# An antibody Fv against a tetratricopeptide repeat protein

The starting design was an antibody Fv set against the helical face of a tetratricopeptide repeat protein from Gammaproteobacteria, possibly one domain of a larger protein. All structures and binding effects described here were computed, not measured.

Target: MDTIIKQAIELRKEAKYQESRDLLATLLDDEKYAAKAHLHIAWSYDNQGKEQQAIEHYVLSLSGVLSSVERFDALFGLASTYRSLGLYAEALSYFEQTK

Starting design: VH: EVQLVESGGGLVQPGGSLRLSCAASGFISDLAFSHWVRQAPGKGLEWIGEIFLLSGLTNVHEKFKDRFTISVDKAKNSAYLQMNSLRAEDTAVYYCTRLFLDLNSYSLSEVWGQGTLVTVSS VL: DIQLTQSPSSLSASVGDRVTITCRASESISNGITDGLQWYQQKPGKAPKLLIYAASTLQSGVPSRFSGSGSGTDFTLTISSLQPEDFATYYCQQLDSPPTFGQGTKLEIK

The two are predicted to dock like this:
């Protein structure tokens, strides 16, 4: 379990995002580890700038079993990702007004 | 603004029970933790446990698991700490906190109540 | 449990001084993403106040003279120019399982 998470972290650091998520997906059927897997999947999507997918997984992680630090990290990541989406949506709205 | 008010503290005999309440007011979100922390007179801070409001999942320190239970009543915007089998060493000021995601500023915010004193003495 | 040891246990300083408080964890608290290390200020008779979270992120409304640094096992809270309202006890907290607090550092006026 921790070995799989460690391997997924290393894959994400190497920018092998889909490989990292594929490895994490093997934990999604385990009630004990599903929330942690979602958290790391969210971080993988965040690193790629795929904010909407990241948000989906942050929310799934927060609904499950996490340690205190993992819940804090999930909230922090969710806040940061909403901020990125807010700034993007604001910029897109401005562009459409100037057409 | 979020404000927290603890209540339910007081004097209790060893072996007794007490339920602490933490009432929240102001803007509140289910993307939040409610924590309990205590501080014995003249001592440092000790984490007791938490509940995540969205899921209702709790995490209580192993030291307290068999005696203390954390719960929430979302309708009353209140968190509770049920303490059983109290001992002299449980004498402390008990604080509730709330850590929440502020969607207006996209940041985390943490507020603490004023604390409620629990004294366990014969 | 991860133990946090703060240094010094107490400190006397003057207004305008630069103050450094350290927090050392008995094992690494890095999770590969963040270091879950918080800093709190507590004045006598008052509840603690969060200053810094995630080792270095300043809580909204906290003066910029406060800063946090470090990673892994070694963390530092710095007050760049001490003000009269900064005399308090400071605690670090780590968020791993279970969360634990350091023993505190009392900062007194010289």
């Amino acid at each position: 379990m921790d070995t799989i998470i460690k391997q997924a972290i290393e894959l994400r650091k190497e920018a092998k995002y889909q490989e990292s998520r594929d490895l994490l997906a093997t934990l999604l059927d385990d009630e004990k580890y599903a929330a942690k897997a979602h958290l790391h999947i969210a971080w993988s999507y965040d690193n790629q700038g795929k904010e909407q997918q990241a948000i989906e997984h942050y929310v799934l992680s927060l609904s499950g079993v996490l340690s205190s630090v993992e819940r804090f990290d999930a909230l922090f990541g969710l806040a940061s990702t909403y901020r990125s989406l807010g700034l993007y949506a604001e910029a897109l709205s401005y562009f459409e007004q100037t057409k | 603004e979020v404000q927290l008010v603890e209540s339910g503290g007081g004097l209790v005999q060893p072996g007794g029970s007490l339920r602490l309440s933490c009432a929240a007011s102001g803007f509140i979100s289910d993307l939040a933790f409610s924590h309990w922390v205590r501080q014995a007179p003249g001592k440092g801070l000790e984490w007791i446990g938490e509940i995540f409001l969205l899921s209702g999942l709790t995490n209580v320190h192993e030291k307290f698991k068999d005696r203390f239970t954390i719960s929430v009543d979302k309708a009353k915007n209140s968190a509770y700490l049920q303490m059983n089998s109290l001992r002299a060493e449980d004498t402390a000021v008990y604080y509730c906190t709330r850590l929440f995601l502020d969607l207006n500023s996209y940041s985390l915010s943490e507020v603490w109540g004023q604390g409620t004193l629990v004294t366990v003495s014969s | 449990d991860i133990q946090l040891t703060q240094s010094p246990s107490s400190l006397s300083a003057s207004v305008g001084d630069r103050v450094t408080i350290t927090c050392r964890a008995s094992e690494s608290i890095s999770n590969g993403i963040t270091d879950g290390l918080q800093w709190y200020q507590q004045k006598p008779g008052k509840a603690p106040k969060l200053l810094i979270y995630a080792a270095s992120t300043l809580q909204s409304g906290v003066p910029s003279r406060f800063s946090g640094s470090g990673s892994g096992t070694d963390f530092t809270l710095t007050i760049s120019s001490l003000q009269p309202e900064d005399f308090a006890t400071y605690y670090c907290q780590q968020l791993d399982s279970p969360p634990t607090f350091g023993q505190g550092t009392k900062l007194e006026i010289k």

Binder residues are marked VH or VL and numbered sequentially along each chain; unmarked residues are the target's. CDR-H3 lay along the helix running from Phe72 to Arg83, while CDR-H2 met the preceding loop and helix end, where VH Glu50 formed a salt bridge with Arg71 and a hydrogen bond to Ser68. VL touched Trp43, Val69, Phe72, Asp73 and Phe76. Each step altered the template, the best design up to that point.

## Step 1: VH Phe33Arg and VL Ser97Thr

Arginine in place of VH Phe33, with threonine in place of VL Ser97, was predicted to diminish binding, and no reliable pose emerged. The phenylalanine had rested against Arg71 and Leu75, whereas the serine had no stable contact. A positive charge beside Arg71 may have been repelled. The template was kept.

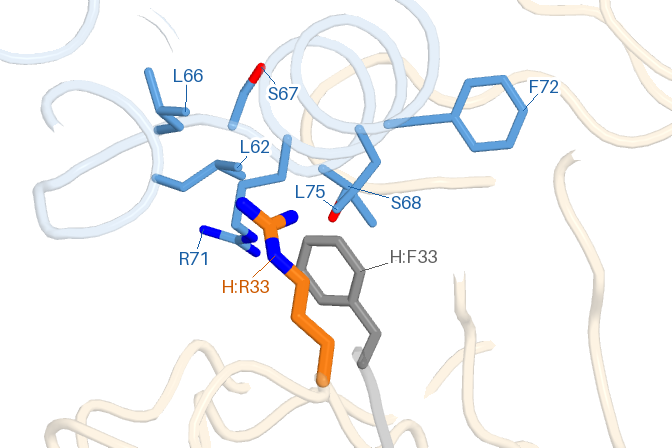
VH Phe33Arg overlaid on the template's pose near Arg71 and Leu75, with the old side chain gray, the new one orange and target residues blue. Here and below, any dashes link polar atoms that lie close in one sampled model; only those that persist from model to model count as bonds in the text.

## Step 2: VH Phe33Gln and Asn59Asp

Glutamine in place of VH Phe33 and aspartate in place of VH Asn59 left predicted binding about the same. The glutamine hydrogen-bonded to Arg71 but gave up Leu75, and the aspartate lost the hydrogen bond to Ser68. Gains and losses may have cancelled, and neither was retained.

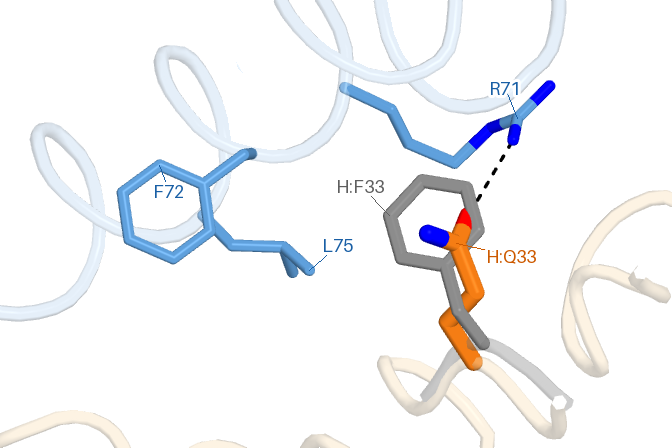
VH Phe33Gln beside Arg71, Phe72 and Leu75.

## Step 3: VH Leu57Thr and VL Gly32Ser

With threonine in place of VH Leu57 and serine in place of VL Gly32, the Fv was less likely to bind, by the model. The leucine had leaned on Val65, and the glycine had no regular partner. The variant could not be placed with confidence, so the cause remained unclear. Both were discarded.

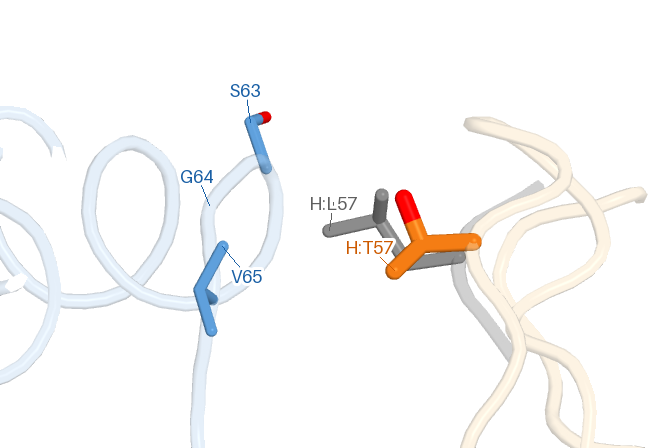
VH Leu57Thr overlaid on the template's pose beside Ser63, Gly64 and Val65.

## Step 4: VH Ser55Ala and Leu108Arg

Alanine in place of VH Ser55, together with arginine in place of VH Leu108, diminished predicted binding and left the pose uncertain. The serine had touched Ser63, while the leucine had nestled among Phe72, Leu75 and Phe76. Burying a charge in that hydrophobic patch was probably costly. The template stood.

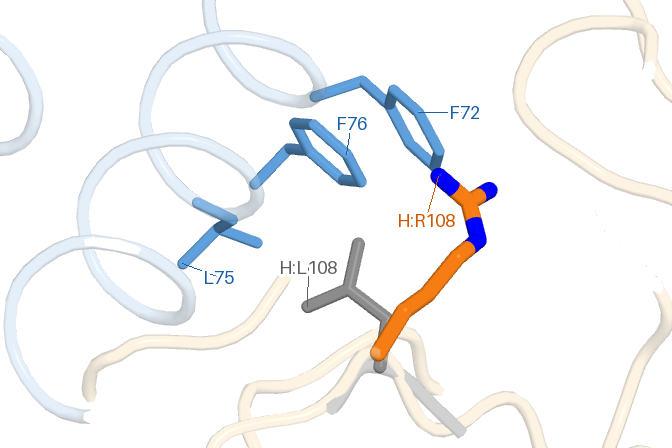
VH Leu108Arg overlaid on the template's pose among Phe72, Leu75 and Phe76.

## Step 5: VH Ser107Thr and Leu108Phe

Threonine in place of VH Ser107 and phenylalanine in place of VH Leu108 made binding less likely, by the model, with no dependable pose. The serine had only grazed Ala79. Phenylalanine preserved the leucine's hydrophobic character, but its rigid ring may have fitted the patch poorly. The pair was dropped.

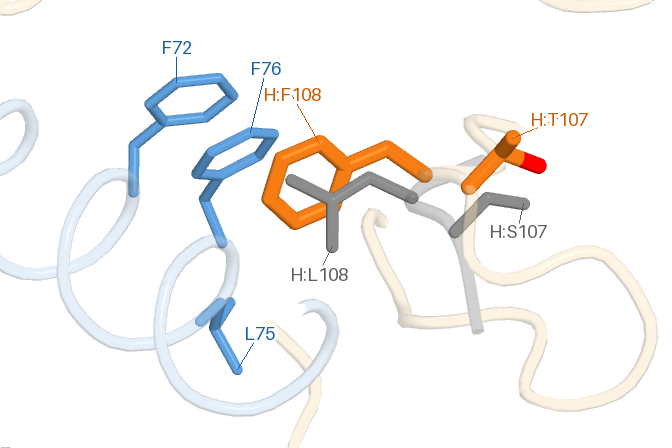
VH Leu108Phe and Ser107Thr with Phe72, Leu75 and Phe76.

## Step 6: VH Tyr106Trp and Leu108Met

Tryptophan in place of VH Tyr106, combined with methionine in place of VH Leu108, was predicted to diminish binding. The tyrosine had lain against Tyr82 and Arg83. A larger ring there, or a flexible, unbranched chain at VH 108, could have disturbed the fit, but no trustworthy pose showed which. The template was unchanged.

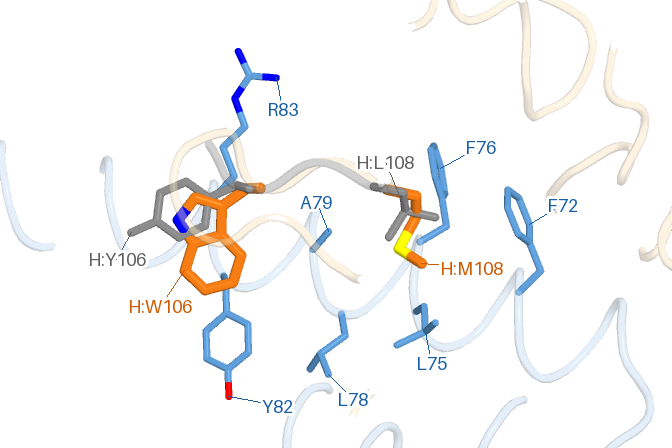
VH Tyr106Trp and Leu108Met overlaid on the template's pose near Phe72, Leu75, Phe76, Tyr82 and Arg83.

## Step 7: VH Glu50Trp and Tyr106Phe

A variant with tryptophan in place of VH Glu50 and phenylalanine in place of VH Tyr106 was less likely to bind, by the model, and its placement was doubtful. The tyrosine lost only a hydroxyl, whereas tryptophan could not reproduce the glutamate's salt bridge to Arg71. That loss seemed the likelier cause, and neither substitution was kept.

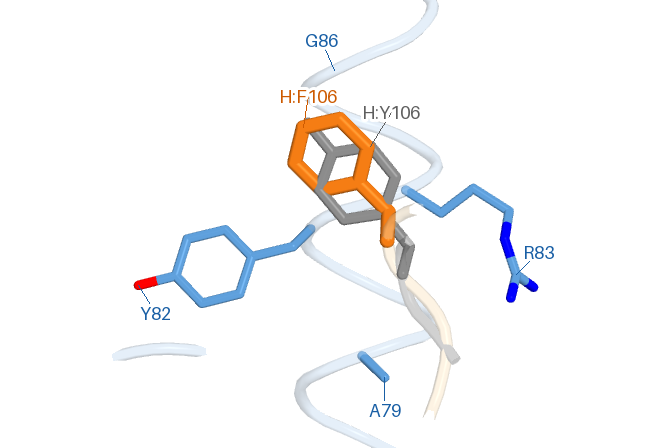
VH Tyr106Phe beside Ala79, Tyr82 and Arg83.

## Step 8: VL Ile33Gly and Gly36Ala

Glycine in place of VL Ile33 and alanine in place of VL Gly36 were predicted to boost binding. Packing against Trp43 largely disappeared, but VL 36, which had only brushed Val69, now met Phe72, and VL Thr34 gained contact with Phe76. CDR-L1 appeared to have settled more closely onto the two aromatic rings. This variant became the template.

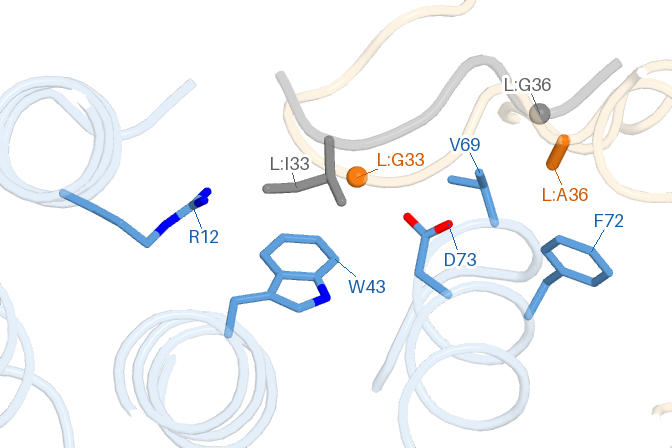
VL Ile33Gly and Gly36Ala with Arg12, Trp43, Val69, Phe72 and Asp73.

## Step 9: VH Phe33Ala and Leu101Arg

Predicted binding diminished sharply with alanine in place of VH Phe33 and arginine in place of VH Leu101, and no credible pose remained. Alanine was probably too short to cover Arg71 and Leu75, while arginine brought charge where leucine had packed against Leu78, Ala79 and Tyr82. Both were set aside.

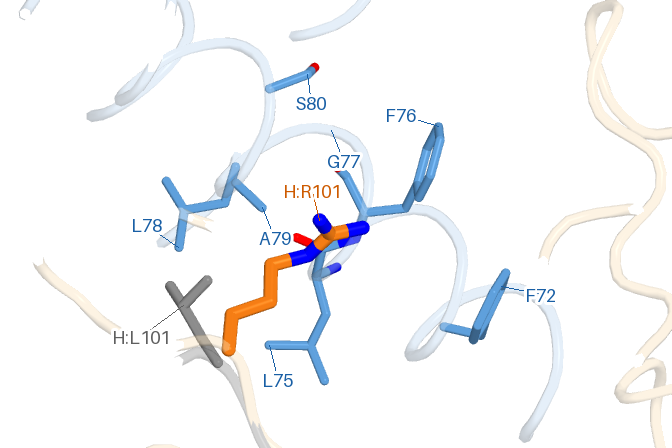
VH Leu101Arg overlaid on the template's pose near Leu75, Leu78 and Ala79.

## Step 10: VH Phe33Ile and Leu57Asn

Isoleucine in place of VH Phe33, with asparagine in place of VH Leu57, was predicted to boost binding greatly. The isoleucine kept both Arg71 and Leu75 with less bulk. The asparagine exchanged packing on Gly64 and Val65 for a hydrogen bond to the Gly64 backbone, and VH Ser55 let go of Ser63. An amide plausibly suited the loop's accessible backbone, although the two contributions could not be separated. Both entered the template.

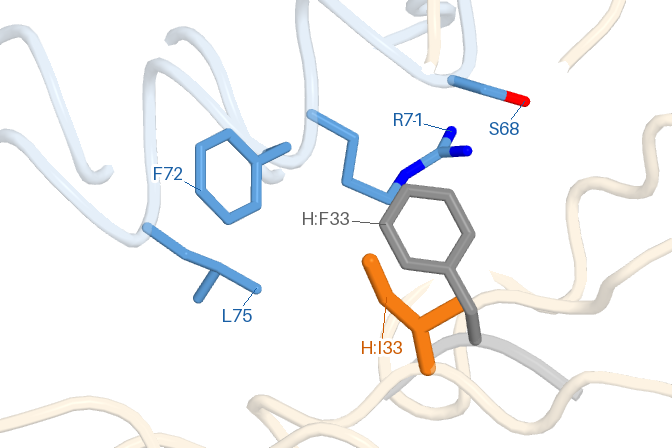
VH Phe33Ile with Ser68, Arg71, Phe72 and Leu75.

## Step 11: VH Leu101Val and Leu103Trp

Valine in place of VH Leu101 and tryptophan in place of VH Leu103 made little difference to predicted binding. The shorter valine held Ala79 but lost Leu78 and Tyr82. Tryptophan reached Tyr82 from a position that had no lasting contact in this template, perhaps compensating. The leucines stayed.

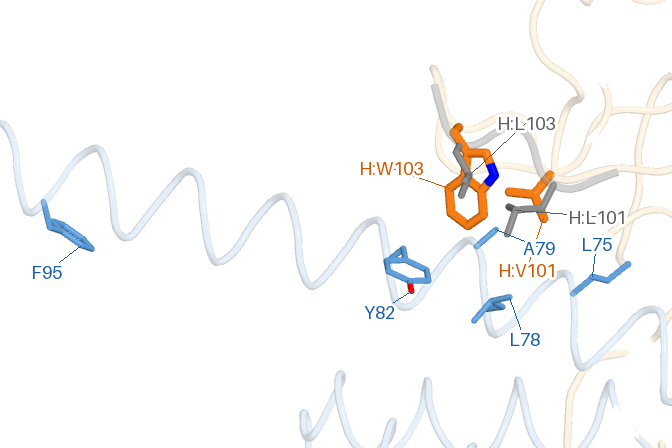
VH Leu103Trp and Leu101Val near Leu78, Ala79 and Tyr82.

## Step 12: VH Tyr106Asn and Leu108Gln

Asparagine in place of VH Tyr106 and glutamine in place of VH Leu108 made the Fv far less likely to bind, by the model, with no convincing pose. The tyrosine had packed against Tyr82 and Arg83, its backbone hydrogen-bonding to the latter, and the leucine had covered the Phe72 patch. Two polar amides presumably replaced that nonpolar surface poorly. Neither was adopted.

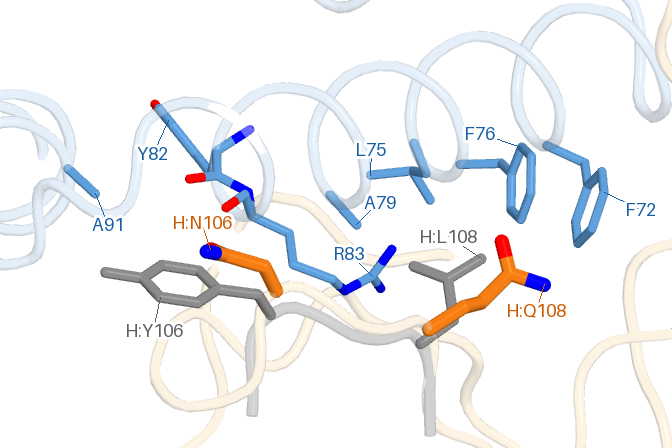
VH Leu108Gln and Tyr106Asn overlaid on the template's pose near Phe72, Leu75, Phe76, Tyr82 and Arg83.

## Step 13: VH Asn104Leu and Ser107Ile

With leucine in place of VH Asn104 and isoleucine in place of VH Ser107, predicted binding scarcely moved. The asparagine had no firm contact, the serine had skimmed Ala79 and Arg83, and neither replacement found a partner. VH Leu101 lost Tyr82 and VH Leu108 lost Phe72, without evident penalty. The template was retained.

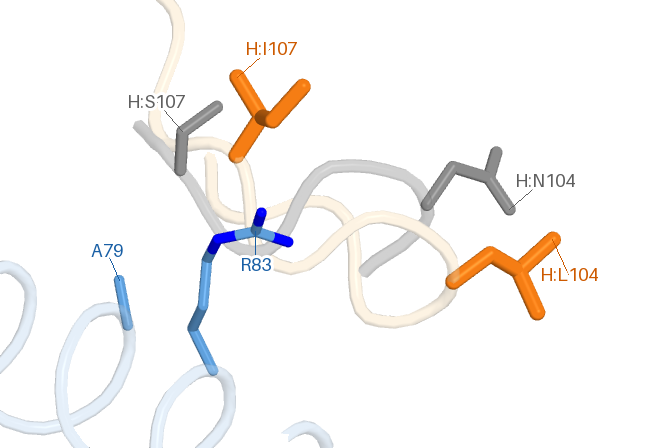
VH Ser107Ile and Asn104Leu with Ala79 and Arg83.

## Step 14: VH Asn59Leu and VL Thr34Pro

Leucine in place of VH Asn59 and proline in place of VL Thr34 boosted predicted binding. The leucine traded a hydrogen bond to Ser68 for packing against Ser67 and Ser68, while the proline stayed on Phe76 without threonine's hydrogen bond to Asp73. Closer packing or a stiffer CDR-L1 may have outweighed the lost bonds. Both were carried forward.

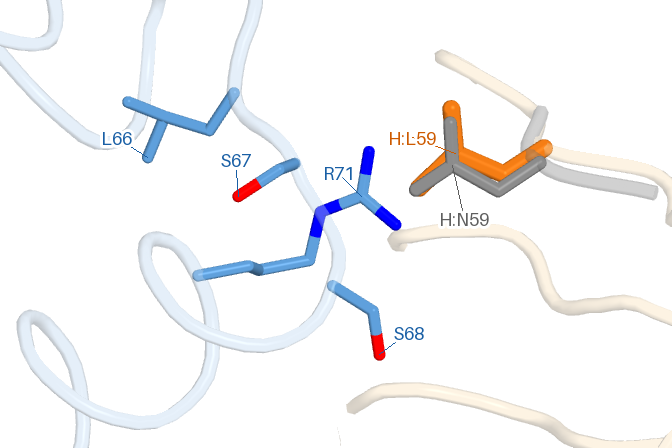
VH Asn59Leu beside Leu66, Ser67, Ser68 and Arg71.

## Step 15: VL Thr57Val and Leu95Ser

Valine in place of VL Thr57, paired with serine in place of VL Leu95, was predicted to diminish binding markedly. The valine turned a glancing contact with Phe76 into packing. The serine kept its contact and backbone hydrogen bond with Val69 but no longer reached Phe72. Elsewhere, VH Leu59 gained Arg71 and VH Leu101 lost Leu78. Uncovering Phe72 was a plausible cause, and the template stayed as it was.

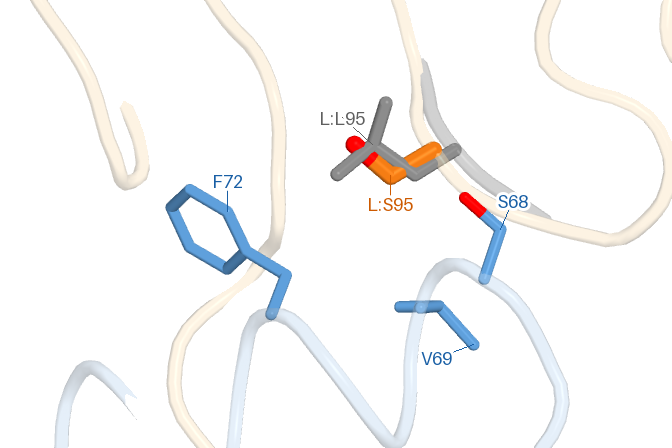
VL Leu95Ser with Ser68, Val69 and Phe72.

## Step 16: VH Leu53Val and Tyr106Leu

Valine in place of VH Leu53 and leucine in place of VH Tyr106 left the Fv about as likely to bind, by the model. VH 53 remained without a steady partner, and the new leucine still met Tyr82 and Arg83, suggesting that a ring was dispensable there. VH Phe52 lost Leu75 and VH Leu101 lost Leu78. Neither substitution was taken up.

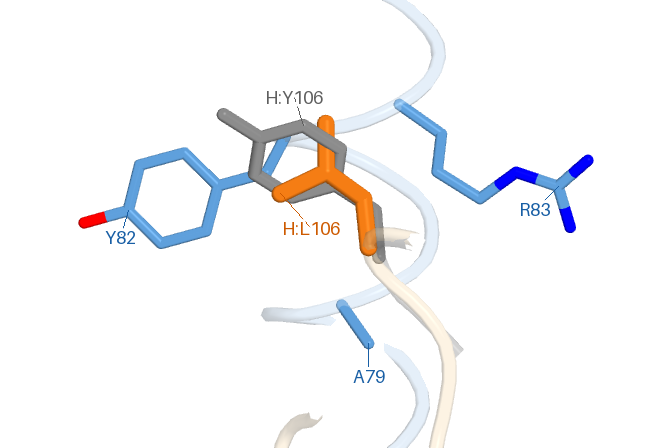
VH Tyr106Leu beside Ala79, Tyr82 and Arg83.

## The final design and the target's preferences

The best design came from step 14. It carried VH Ile33, Asn57 and Leu59 with VL Gly33, Pro34 and Ala36, had a confidently modelled interface, and was predicted to bind far better than the start.

Final design: VH: EVQLVESGGGLVQPGGSLRLSCAASGFISDLAISHWVRQAPGKGLEWIGEIFLLSGNTLVHEKFKDRFTISVDKAKNSAYLQMNSLRAEDTAVYYCTRLFLDLNSYSLSEVWGQGTLVTVSS VL: DIQLTQSPSSLSASVGDRVTITCRASESISNGGPDALQWYQQKPGKAPKLLIYAASTLQSGVPSRFSGSGSGTDFTLTISSLQPEDFATYYCQQLDSPPTFGQGTKLEIK

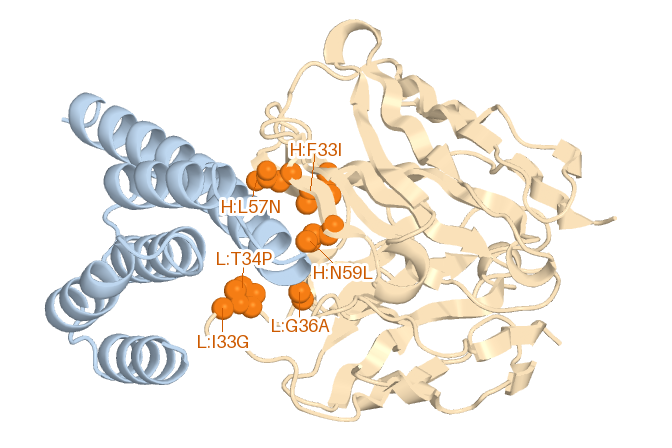
The final complex, with the target pale blue, the binder pale orange and side chains that differ from the start as orange spheres.

Because substitutions came in pairs, preferences at single positions remain inferences. The predictions favored nonpolar cover over Phe72, Leu75 and Phe76, supplied by leucines at VH 99, VH 108 and VL 95, with VL Pro34, Ala36 and Tyr53 alongside. Every variant that replaced VH Leu108 fared worse, even with another hydrophobic residue. Farther along the helix, VH 101 and 106 accepted some variation among hydrophobic side chains.

Around Arg71, the predictions favored glutamate at VH 50 and a branched hydrophobic residue at VH 33. Along the neighboring loop, they favored asparagine at VH 57 to bond with the Gly64 backbone and leucine at VH 59 to rest against the serines. They argued against arginine at VH 33, 101 or 108, against making VH 106 and 108 polar together, and against cutting VH 33 back to alanine or VL 95 to serine.